Minibinder designs against RecX

The target is the regulatory protein RecX from an unclassified member of the Bacteroidota, or possibly one domain of it. The site is mostly helical and mixes lysine and arginine with aromatic, aliphatic and amide side chains.

Target sequence: MQSDHQYLYEKARQYCDYQERSIKEVKDKLNSWLARPEVIEQVIVQLEKENYLDEDRFVRAYALGKLRVNKWGRNKILMGLRQKGVPELIIQIGLQEIEGEGYVQVLKEVLSGKRINESDPFKKKAKLANYAIQKGFQPALVWEILRTGDE

Starting binder, 93 residues: KRVDADSEEAGAAIFVLLALFDYDDEDDDDDDDDDDDFLSPEEFMEFFAEFIDEFAAKSGATPEQYELLRSLADEVARRIRAREARRRRRRRR

The predicted pose of the binder on its target:
């Protein structure tokens, strides 16, 4: 029993060392190793105390990676973080941080890099806006960028 | 004083809705796009409803403008669902 706790802790620590994890991801992994609920909670507390698990750090890493690599806008990143079981307050704080760090520049790159086979300039802007909004970028921000870019 | 700002926000909301309404599935060249990188129709409607509500609160949209925005958003969601259904059939291993 005590040795099972220590064994599970060491496996969970390595899982967190490899990559930032949400609390839900660690709980699901411990469940897959047949850990009892009280052991899961003890392991999570220990991982947090020893700074192997930090959900604010996870959110920042997740959001920046999705923004920079997958070119996801805020709304798509938010839905992904909800699926990872992150509390809404932590999501909102983390999204505010990334929106001030090159977020607009990524949106501009998405819009300029997307090829649209359309000769009508208005229809082309509409299709570009649709593409970016569906990637999760905020409609008002997308429109502002497309409008000011032509003027 | 701030007439242009209010007018621009109203114009942005209407332009974005019209742009989304004029969506054409056949013009979608998405060879290098992953479906997982896009909002689902339900996710789209959640965030678009928030956008419409924020617009109405800040700009004083008339009830007619609000109803129009909501009806256009519903139609866009319907078209996104149809597009996703076609793309899922296309992605069969």
């Amino acid at each position: 029993m005590q040795s099972d706790h220590q064994y599970l802790y060491e496996k969970a620590r390595q899982y967190c060392d490899y990559q930032e994890r949400s609390i839900k991801e660690v709980k699901d992994k411990l469940n897959s190793w047949l850990a009892r609920p009280e052991v899961i909670e003890q392991v999570i507390v220990q991982l947090e105390k020893e700074n192997y698990l930090d959900e604010d750090r996870f959110v920042r890493a997740y959001a920046l990676g999705k923004l920079r690599v997958n070119k996801w806008g805020r709304n798509k990143i938010l839905m992904g973080l909800r699926q990872k079981g992150v509390p809404e307050l932590i999501i909102q704080i983390g999204l505010q941080e990334i929106e001030g760090e090159g977020y607009v520049q990524v949106l501009k790159e998405v819009l300029s890099g997307k090829r649209i086979n359309e000769s009508d300039p208005f229809k082309k802007k509409a299709k570009l806006a649709n593409y970016a909004i569906q990637k999760g970028f905020q409609p008002a921000l997308v429109w502002e960028i497309l409008r000011t870019g032509d003027e | 004083k701030r007439v242009d700002a209010d007018s621009e926000e109203a114009g942005a909301a209407i332009f974005v809705l019209l742009a989304l309404f004029d969506y054409d599935d056949e013009d979608d060249d998405d060879d290098d796009d992953d479906d997982d990188d896009f909002l689902s129709p339900e996710e789209f409607m959640e965030f678009f409803a928030e956008f419409i509500d924020e617009f109405a609160a800040k700009s004083g949209a008339t009830p007619e403008q609000y109803e129009l925005l909501r009806s256009l958003a519903d139609e866009v969601a319907r078209r996104i669902r149809a597009r996703e259904a076609r793309r899922r059939r296309r992605r069969r291993r």

The binder's first helix lies against target Phe122, Asn130 and Trp143. An aspartate-rich loop then passes target Lys114, Tyr131, Trp72 and Lys76. The second helix covers target Met79 and Pro139, and the third reaches target Gln134. All structures and binding effects here are computed, not measured, and may be mistaken. Each design alters the template, the best binder so far, and is compared with it.

1. D36N changes a loop residue whose backbone hydrogen-bonds to target Lys76, and F48Y changes a second-helix residue that grazes target Pro139. The pair is predicted to impair binding and is dropped. The binder has no reliable placement, so its new contacts are unknown. Losing a negative charge near a basic surface could be costly, as could adding a hydroxyl near a nonpolar one.

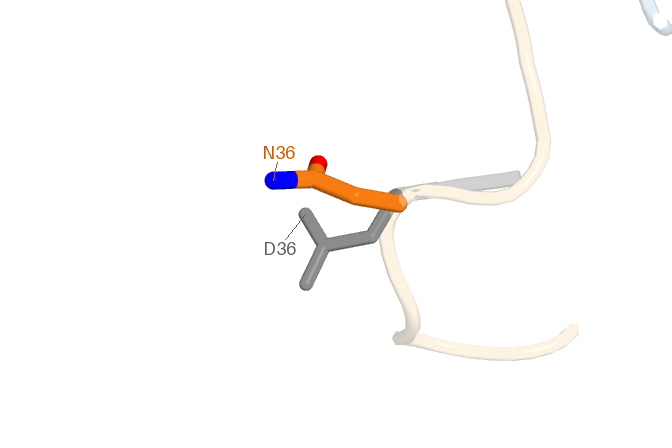
The D36N change, with the old side chain gray and the new one orange; target residues, blue in close-ups, are too distant to appear here. These views use one predicted model apiece and draw its polar contacts as dashes; the text goes by what most predictions agree on, which may be fewer bonds.

2. Binder Phe47, in the second helix, rests against target Asn75, Leu78 and Met79, and F47Q replaces its ring with an amide. Predicted binding is reduced, and the template stays. No dependable bound structure emerges, but glutamine is probably too polar to cover this leucine and methionine patch well.

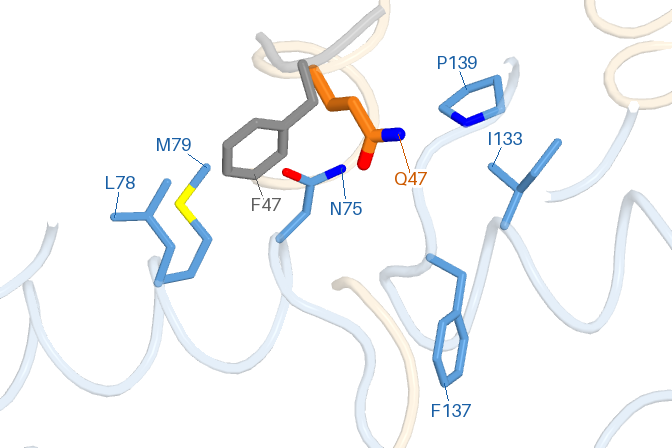
F47Q beside target Asn75, Leu78, Met79 and Pro139.

3. L39W enlarges a loop residue that contacts target Lys76, Gln134 and Gly136 and shares a backbone-to-backbone hydrogen bond with that glutamine. The result is a large predicted loss, so leucine remains. The binder's position becomes uncertain. An indole may be too bulky where the two backbones approach so closely.

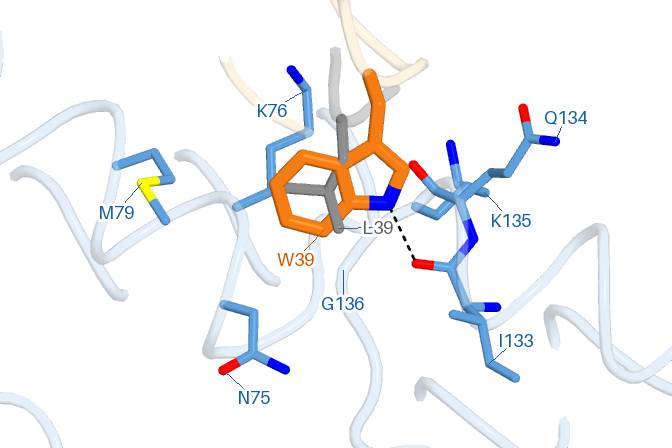
L39W among target Asn75, Lys76, Gln134 and Gly136.

4. D37I puts a branched hydrocarbon in place of a loop aspartate that leans on target Trp72 and hydrogen-bonds to it. The predicted effect is strongly negative, and the change is discarded. The modelled complex is too uncertain to read. Isoleucine offers neither side-chain hydrogen bonding nor a charge to complement nearby target lysines, which plausibly explains the loss.

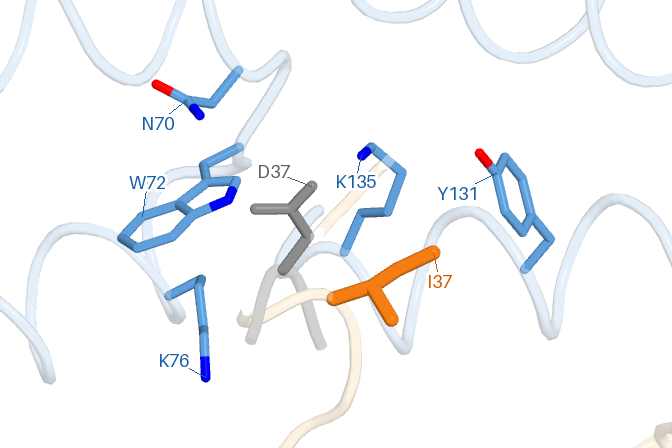
D37I with target Asn70, Trp72, Lys76 and Lys135.

5. Y23F removes the hydroxyl from a loop residue touching target Asn130, while F44I shrinks a second-helix residue touching target Ile133. Predicted binding is essentially unchanged, and the template is retained. Binder Phe23 has no steady partner, and Ile44 meets target Gln134. Elsewhere, binder Leu20 leaves target Asn130 and binder Asp33 leaves target Tyr131, while binder Phe15 and Leu39 pick up target Ala129 and Asn75, respectively. These shifts may roughly cancel.

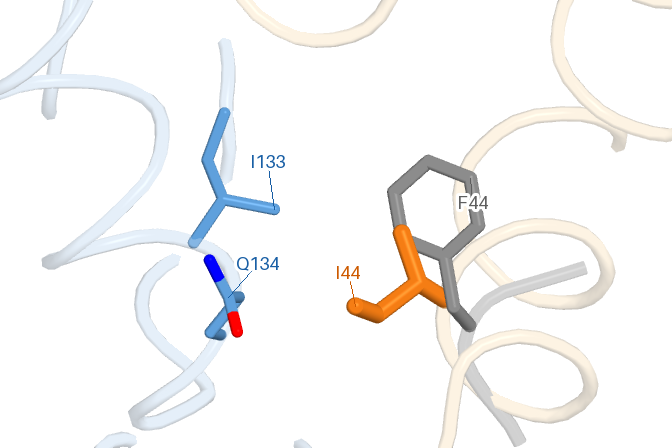
F44I next to target Ile133 and Gln134.

6. This design combines F15Y, F38Y and E43W. In the template, first-helix Phe15 contacts target Phe122, Lys125 and Trp143, and second-helix Glu43 contacts target Met79. Loop Phe38 lies against target Tyr131, Gln134 and Lys135, with a backbone hydrogen bond to target Lys76. Predicted binding is greatly reduced, and none of the changes is kept. With no trustworthy placement, the cause is unresolved, though the new hydroxyls or the bulky indole could crowd the interface.

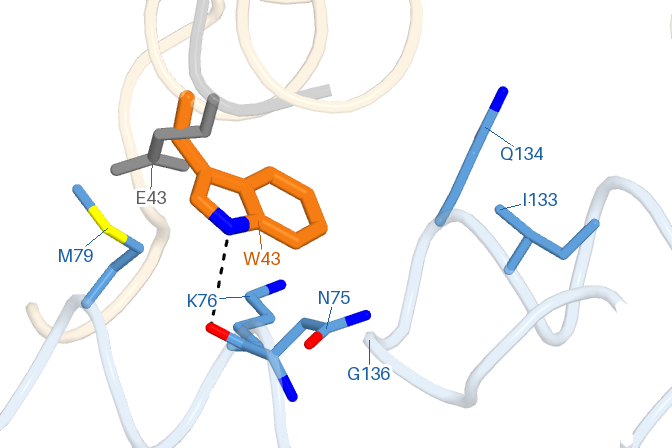
E43W near target Asn75, Lys76 and Met79.

7. F38L removes the loop ring that meets target Tyr131, Gln134 and Lys135, and E43D shortens the acid resting on target Met79. Together they give a predicted loss and are set aside. Binder Asp43 still reaches the methionine. Binder Leu38 keeps the backbone bond to target Lys76, but of the ring's partners it retains only Gln134, against which binder Leu39 stops packing. Thinner loop packing is a likely cause, although neither change is tested alone.

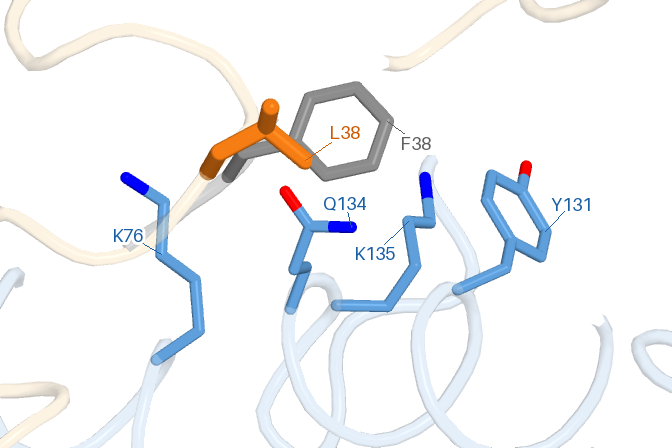
F38L with target Lys76, Tyr131, Gln134 and Lys135.

8. F48M trades the second-helix ring that grazes target Pro139 for a flexible thioether. It is predicted to improve binding, and this design becomes the template. Binder Met48 only brushes target Ile133 and Pro139, while binder Glu43 gains a salt bridge to target Lys76. A pliable nonpolar side chain may let the helix settle more comfortably than a rigid ring does.

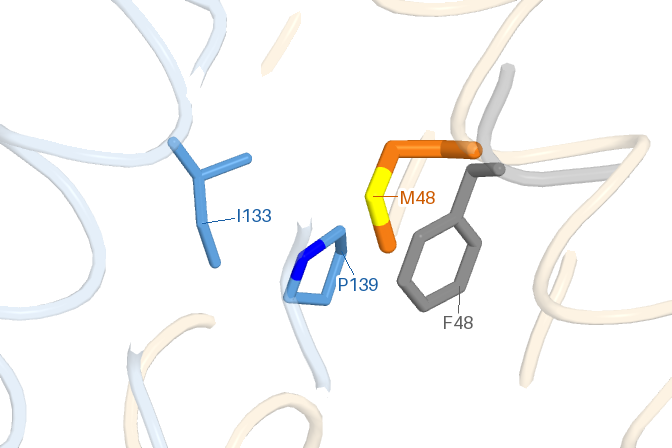
F48M beside target Ile133 and Pro139.

9. A12E changes a first-helix residue touching target Trp143, Y23V a loop residue touching target Asn130, and F38S the ring against target Tyr131, Gln134 and Lys135. A large predicted loss follows, leaving the template as it is. The binder shifts: its Glu12 has no steady contact, its Val23 meets target Lys127, and its Ser38 keeps only the backbone bond to target Lys76. Salt bridges from binder Asp27 and Asp33 to target Lys127 and Lys114 disappear, as does a hydrogen bond from binder Asp37 to target Asn70. Removing the rings may unseat the loop, though the new charge could also contribute.

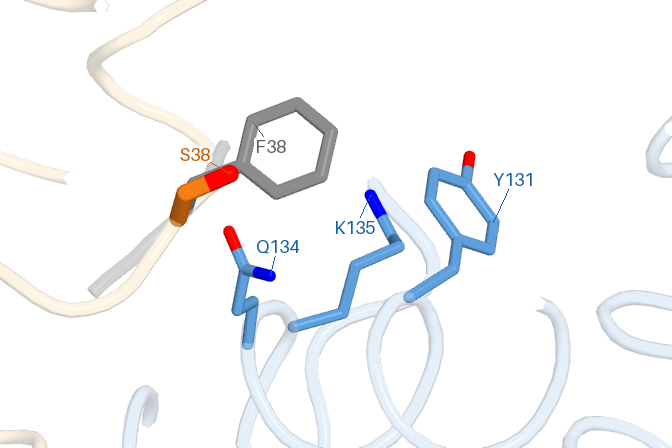
F38S facing target Tyr131, Gln134 and Lys135.

10. D37R reverses the charge of the loop aspartate, which in this template hydrogen-bonds to target Asn70 and Trp72. The change is predicted to impair binding severely and is not adopted. No convincing bound arrangement is found. Arginine probably cannot reproduce the short acid's hydrogen bonds, and it brings positive charge toward target Lys76 and Lys135.

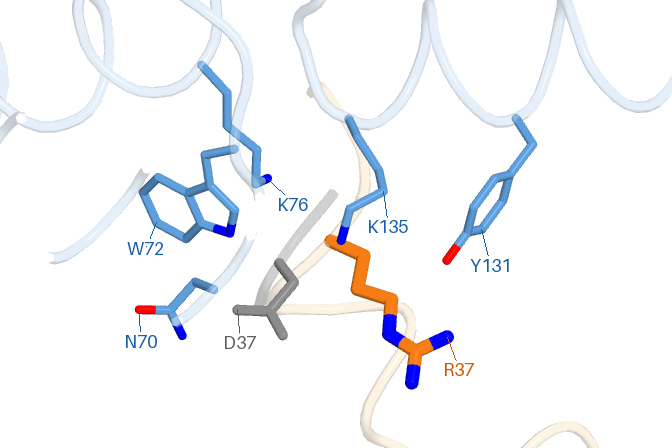
D37R among target Asn70, Trp72, Lys76 and Lys135.

11. D35P in the loop joins L72R and R79K in the third helix, all at positions without steady target contact. The predicted effect is positive, and all three enter the template. The new residues make no steady contact either, so the interface does not explain the gain. Proline might stiffen the loop, but its contribution is not isolated.

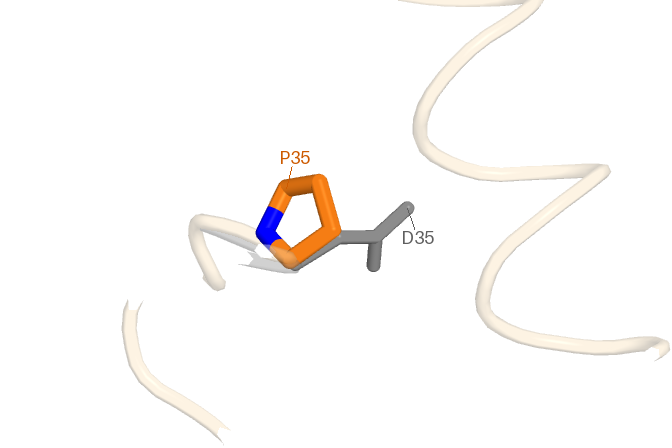
D35P, with no target residue near enough to be drawn.

12. D27E, D37R and F38Y all fall in the binder's loop. Its Asp27 forms a salt bridge with target Lys127, its Asp37 bonds to target Asn70 and Trp72, and its Phe38 meets target Tyr131, Gln134 and Lys135. Predicted binding is reduced, and the template stands. Binder Tyr38 preserves the ring's contacts, but Glu27 loses the salt bridge and Arg37 only skims the target. Binder Asp33 also loses its bonds to target Lys114 and Tyr131, and binder Phe47 leaves target Leu78. The loop's lost polar contacts seem the likeliest cause.

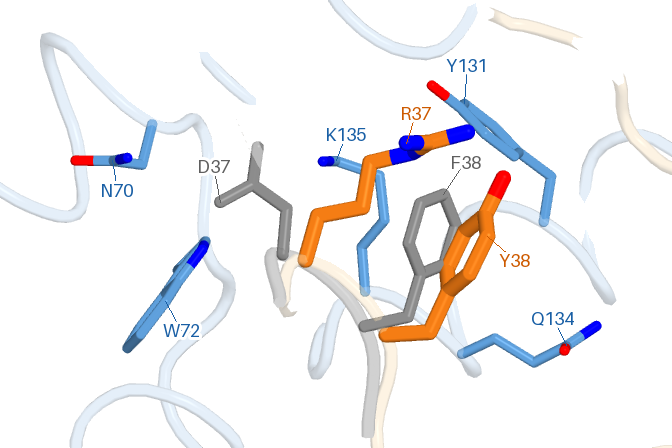
F38Y and D37R with target Asn70, Trp72, Tyr131, Gln134 and Lys135.

13. F15R and L20T make the first helix more polar. Binder Phe15 lies against target Phe122, Lys125 and Trp143, whereas Leu20 by now only brushes target Asn130. The pair brings a large predicted gain and is carried into the template. Binder Arg15 has no steady contact. Binder Thr20 nestles against target Ala129 and Asn130, hydrogen-bonds to target Trp143, and makes a backbone hydrogen bond to the asparagine. Target Phe122 now meets binder Val16 and Ala19 instead of Leu18, and binder Ala19 leaves target Ala126. The helix appears to reseat around the threonine's bonds, perhaps helped by removal of the ring, so the credit belongs to the pair.

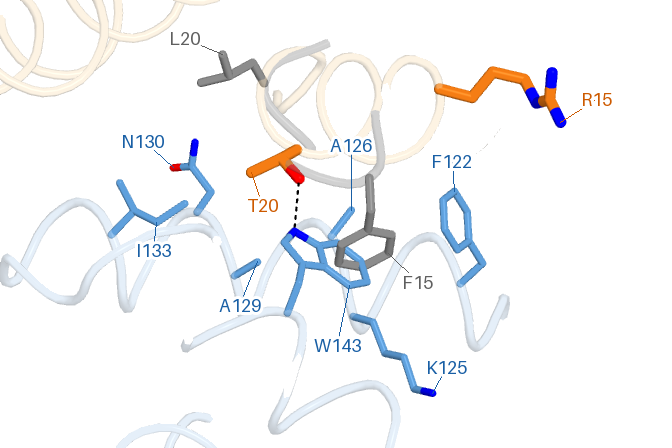
L20T and F15R with target Phe122, Lys125, Ala129, Asn130 and Trp143.

14. Binder Phe51, in the second helix, sits on target Pro139, and F51W enlarges its ring. The predicted effect is negative, so phenylalanine stays. Tryptophan touches the same proline and finds no new partner, leaving the loss unexplained by contacts.

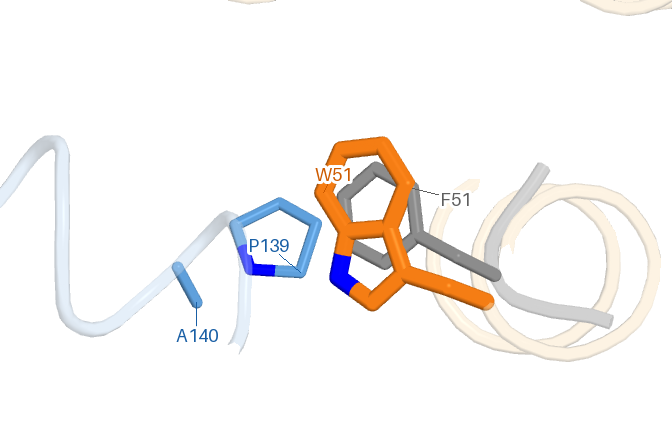
F51W beside target Pro139 and Ala140.

15. D29L makes a hydrophobic residue of a loop aspartate that has no steady target contact. Predicted binding is about level, and the change is not kept. Binder Leu29 grazes target Lys114 and Tyr131, and binder Asp28 gains a backbone hydrogen bond to that lysine. The position seems too peripheral to matter much.

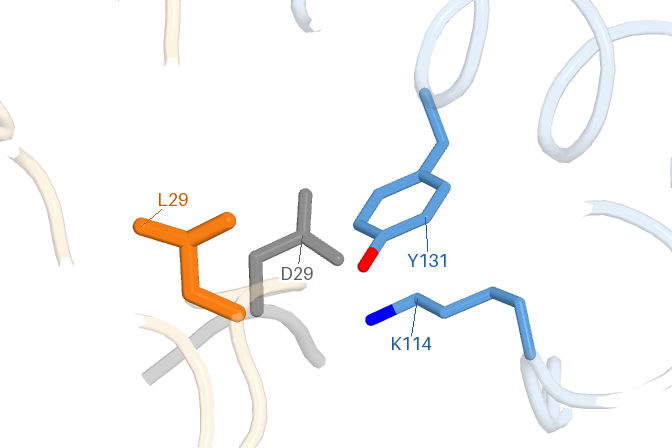
D29L near target Lys114 and Tyr131.

16. D37V substitutes a similarly sized nonpolar residue for the loop aspartate bonded to target Asn70 and Trp72. This gives a predicted loss, and the template keeps aspartate. Valine still leans on the tryptophan, but the hydrogen bonds vanish, along with the salt bridge from binder Asp33 to target Lys114. Taken with isoleucine and arginine, this suggests that the position needs the carboxylate's polar interactions as well as packing.

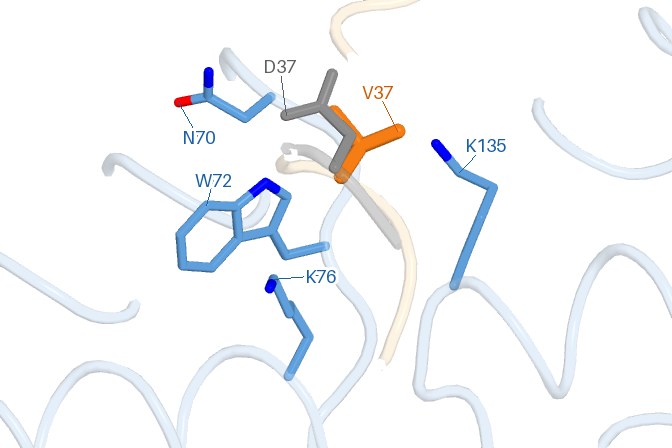
D37V with target Asn70, Trp72, Lys76 and Lys135.

17. L39F places a ring at the loop position that contacts target Lys76, Gln134 and Gly136. It is predicted to impair binding, and leucine is retained. Binder Phe39 keeps those contacts and the backbone bond, and adds target Asn75. Packing is redistributed elsewhere: binder Phe21, Glu46 and Phe47 gain target Ile133, Met79 and Pro139, respectively, while binder Val16, Phe44 and Phe47 lose target Phe122, Ile133 and Leu78. As with tryptophan, extra bulk here probably disturbs the wider fit.

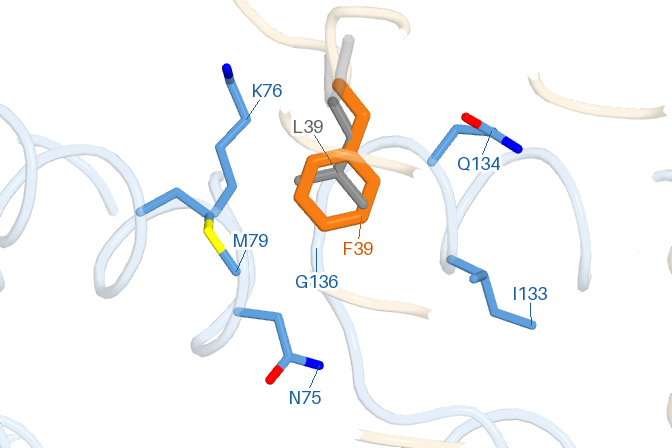
L39F among target Asn75, Lys76, Gln134 and Gly136.

The best binder overall is design 13, which carries F15R, L20T, D35P, F48M, L72R and R79K. It shows a large predicted gain over the start, and its interface is modelled with confidence.

Final sequence: KRVDADSEEAGAAIRVLLATFDYDDEDDDDDDDDPDDFLSPEEFMEFMAEFIDEFAAKSGATPEQYELLRSRADEVARKIRAREARRRRRRRR

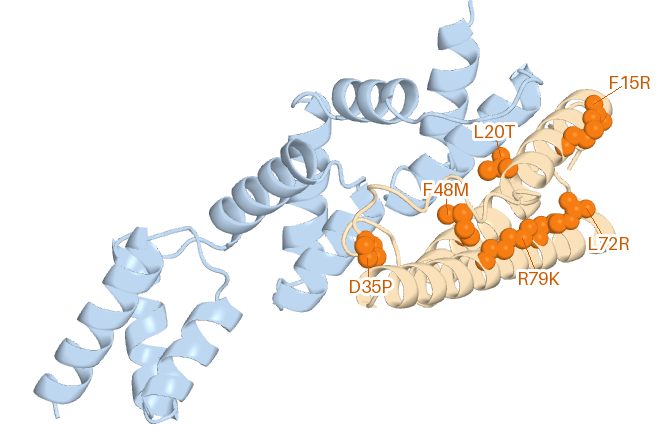
The whole final complex, with the target pale blue, the binder pale orange and side chains that differ from the start as orange spheres.

Against this target, the predictions favor an acidic, closely fitted loop. Binder Asp37 supplies a short acid for target Asn70 and Trp72, and binder Asp33 pairs with target Lys114. Leucine suits position 39, where the backbone bonds to target Gln134. An aromatic ring at 38 covers target Tyr131 and Lys135, although that position is only tested alongside others.

In the second helix, the predictions favor nonpolar side chains: phenylalanine at 47 for target Leu78 and Met79, flexible methionine at 48, and phenylalanine at 51 for target Pro139. In the first helix, they favor a small hydrogen-bonding threonine at 20, facing target Asn130 and Trp143, together with arginine at 15. They disfavor hydrophobic or positive residues at binder position 37, aromatic bulk at 39, a polar amide at 47 and a larger ring at 51.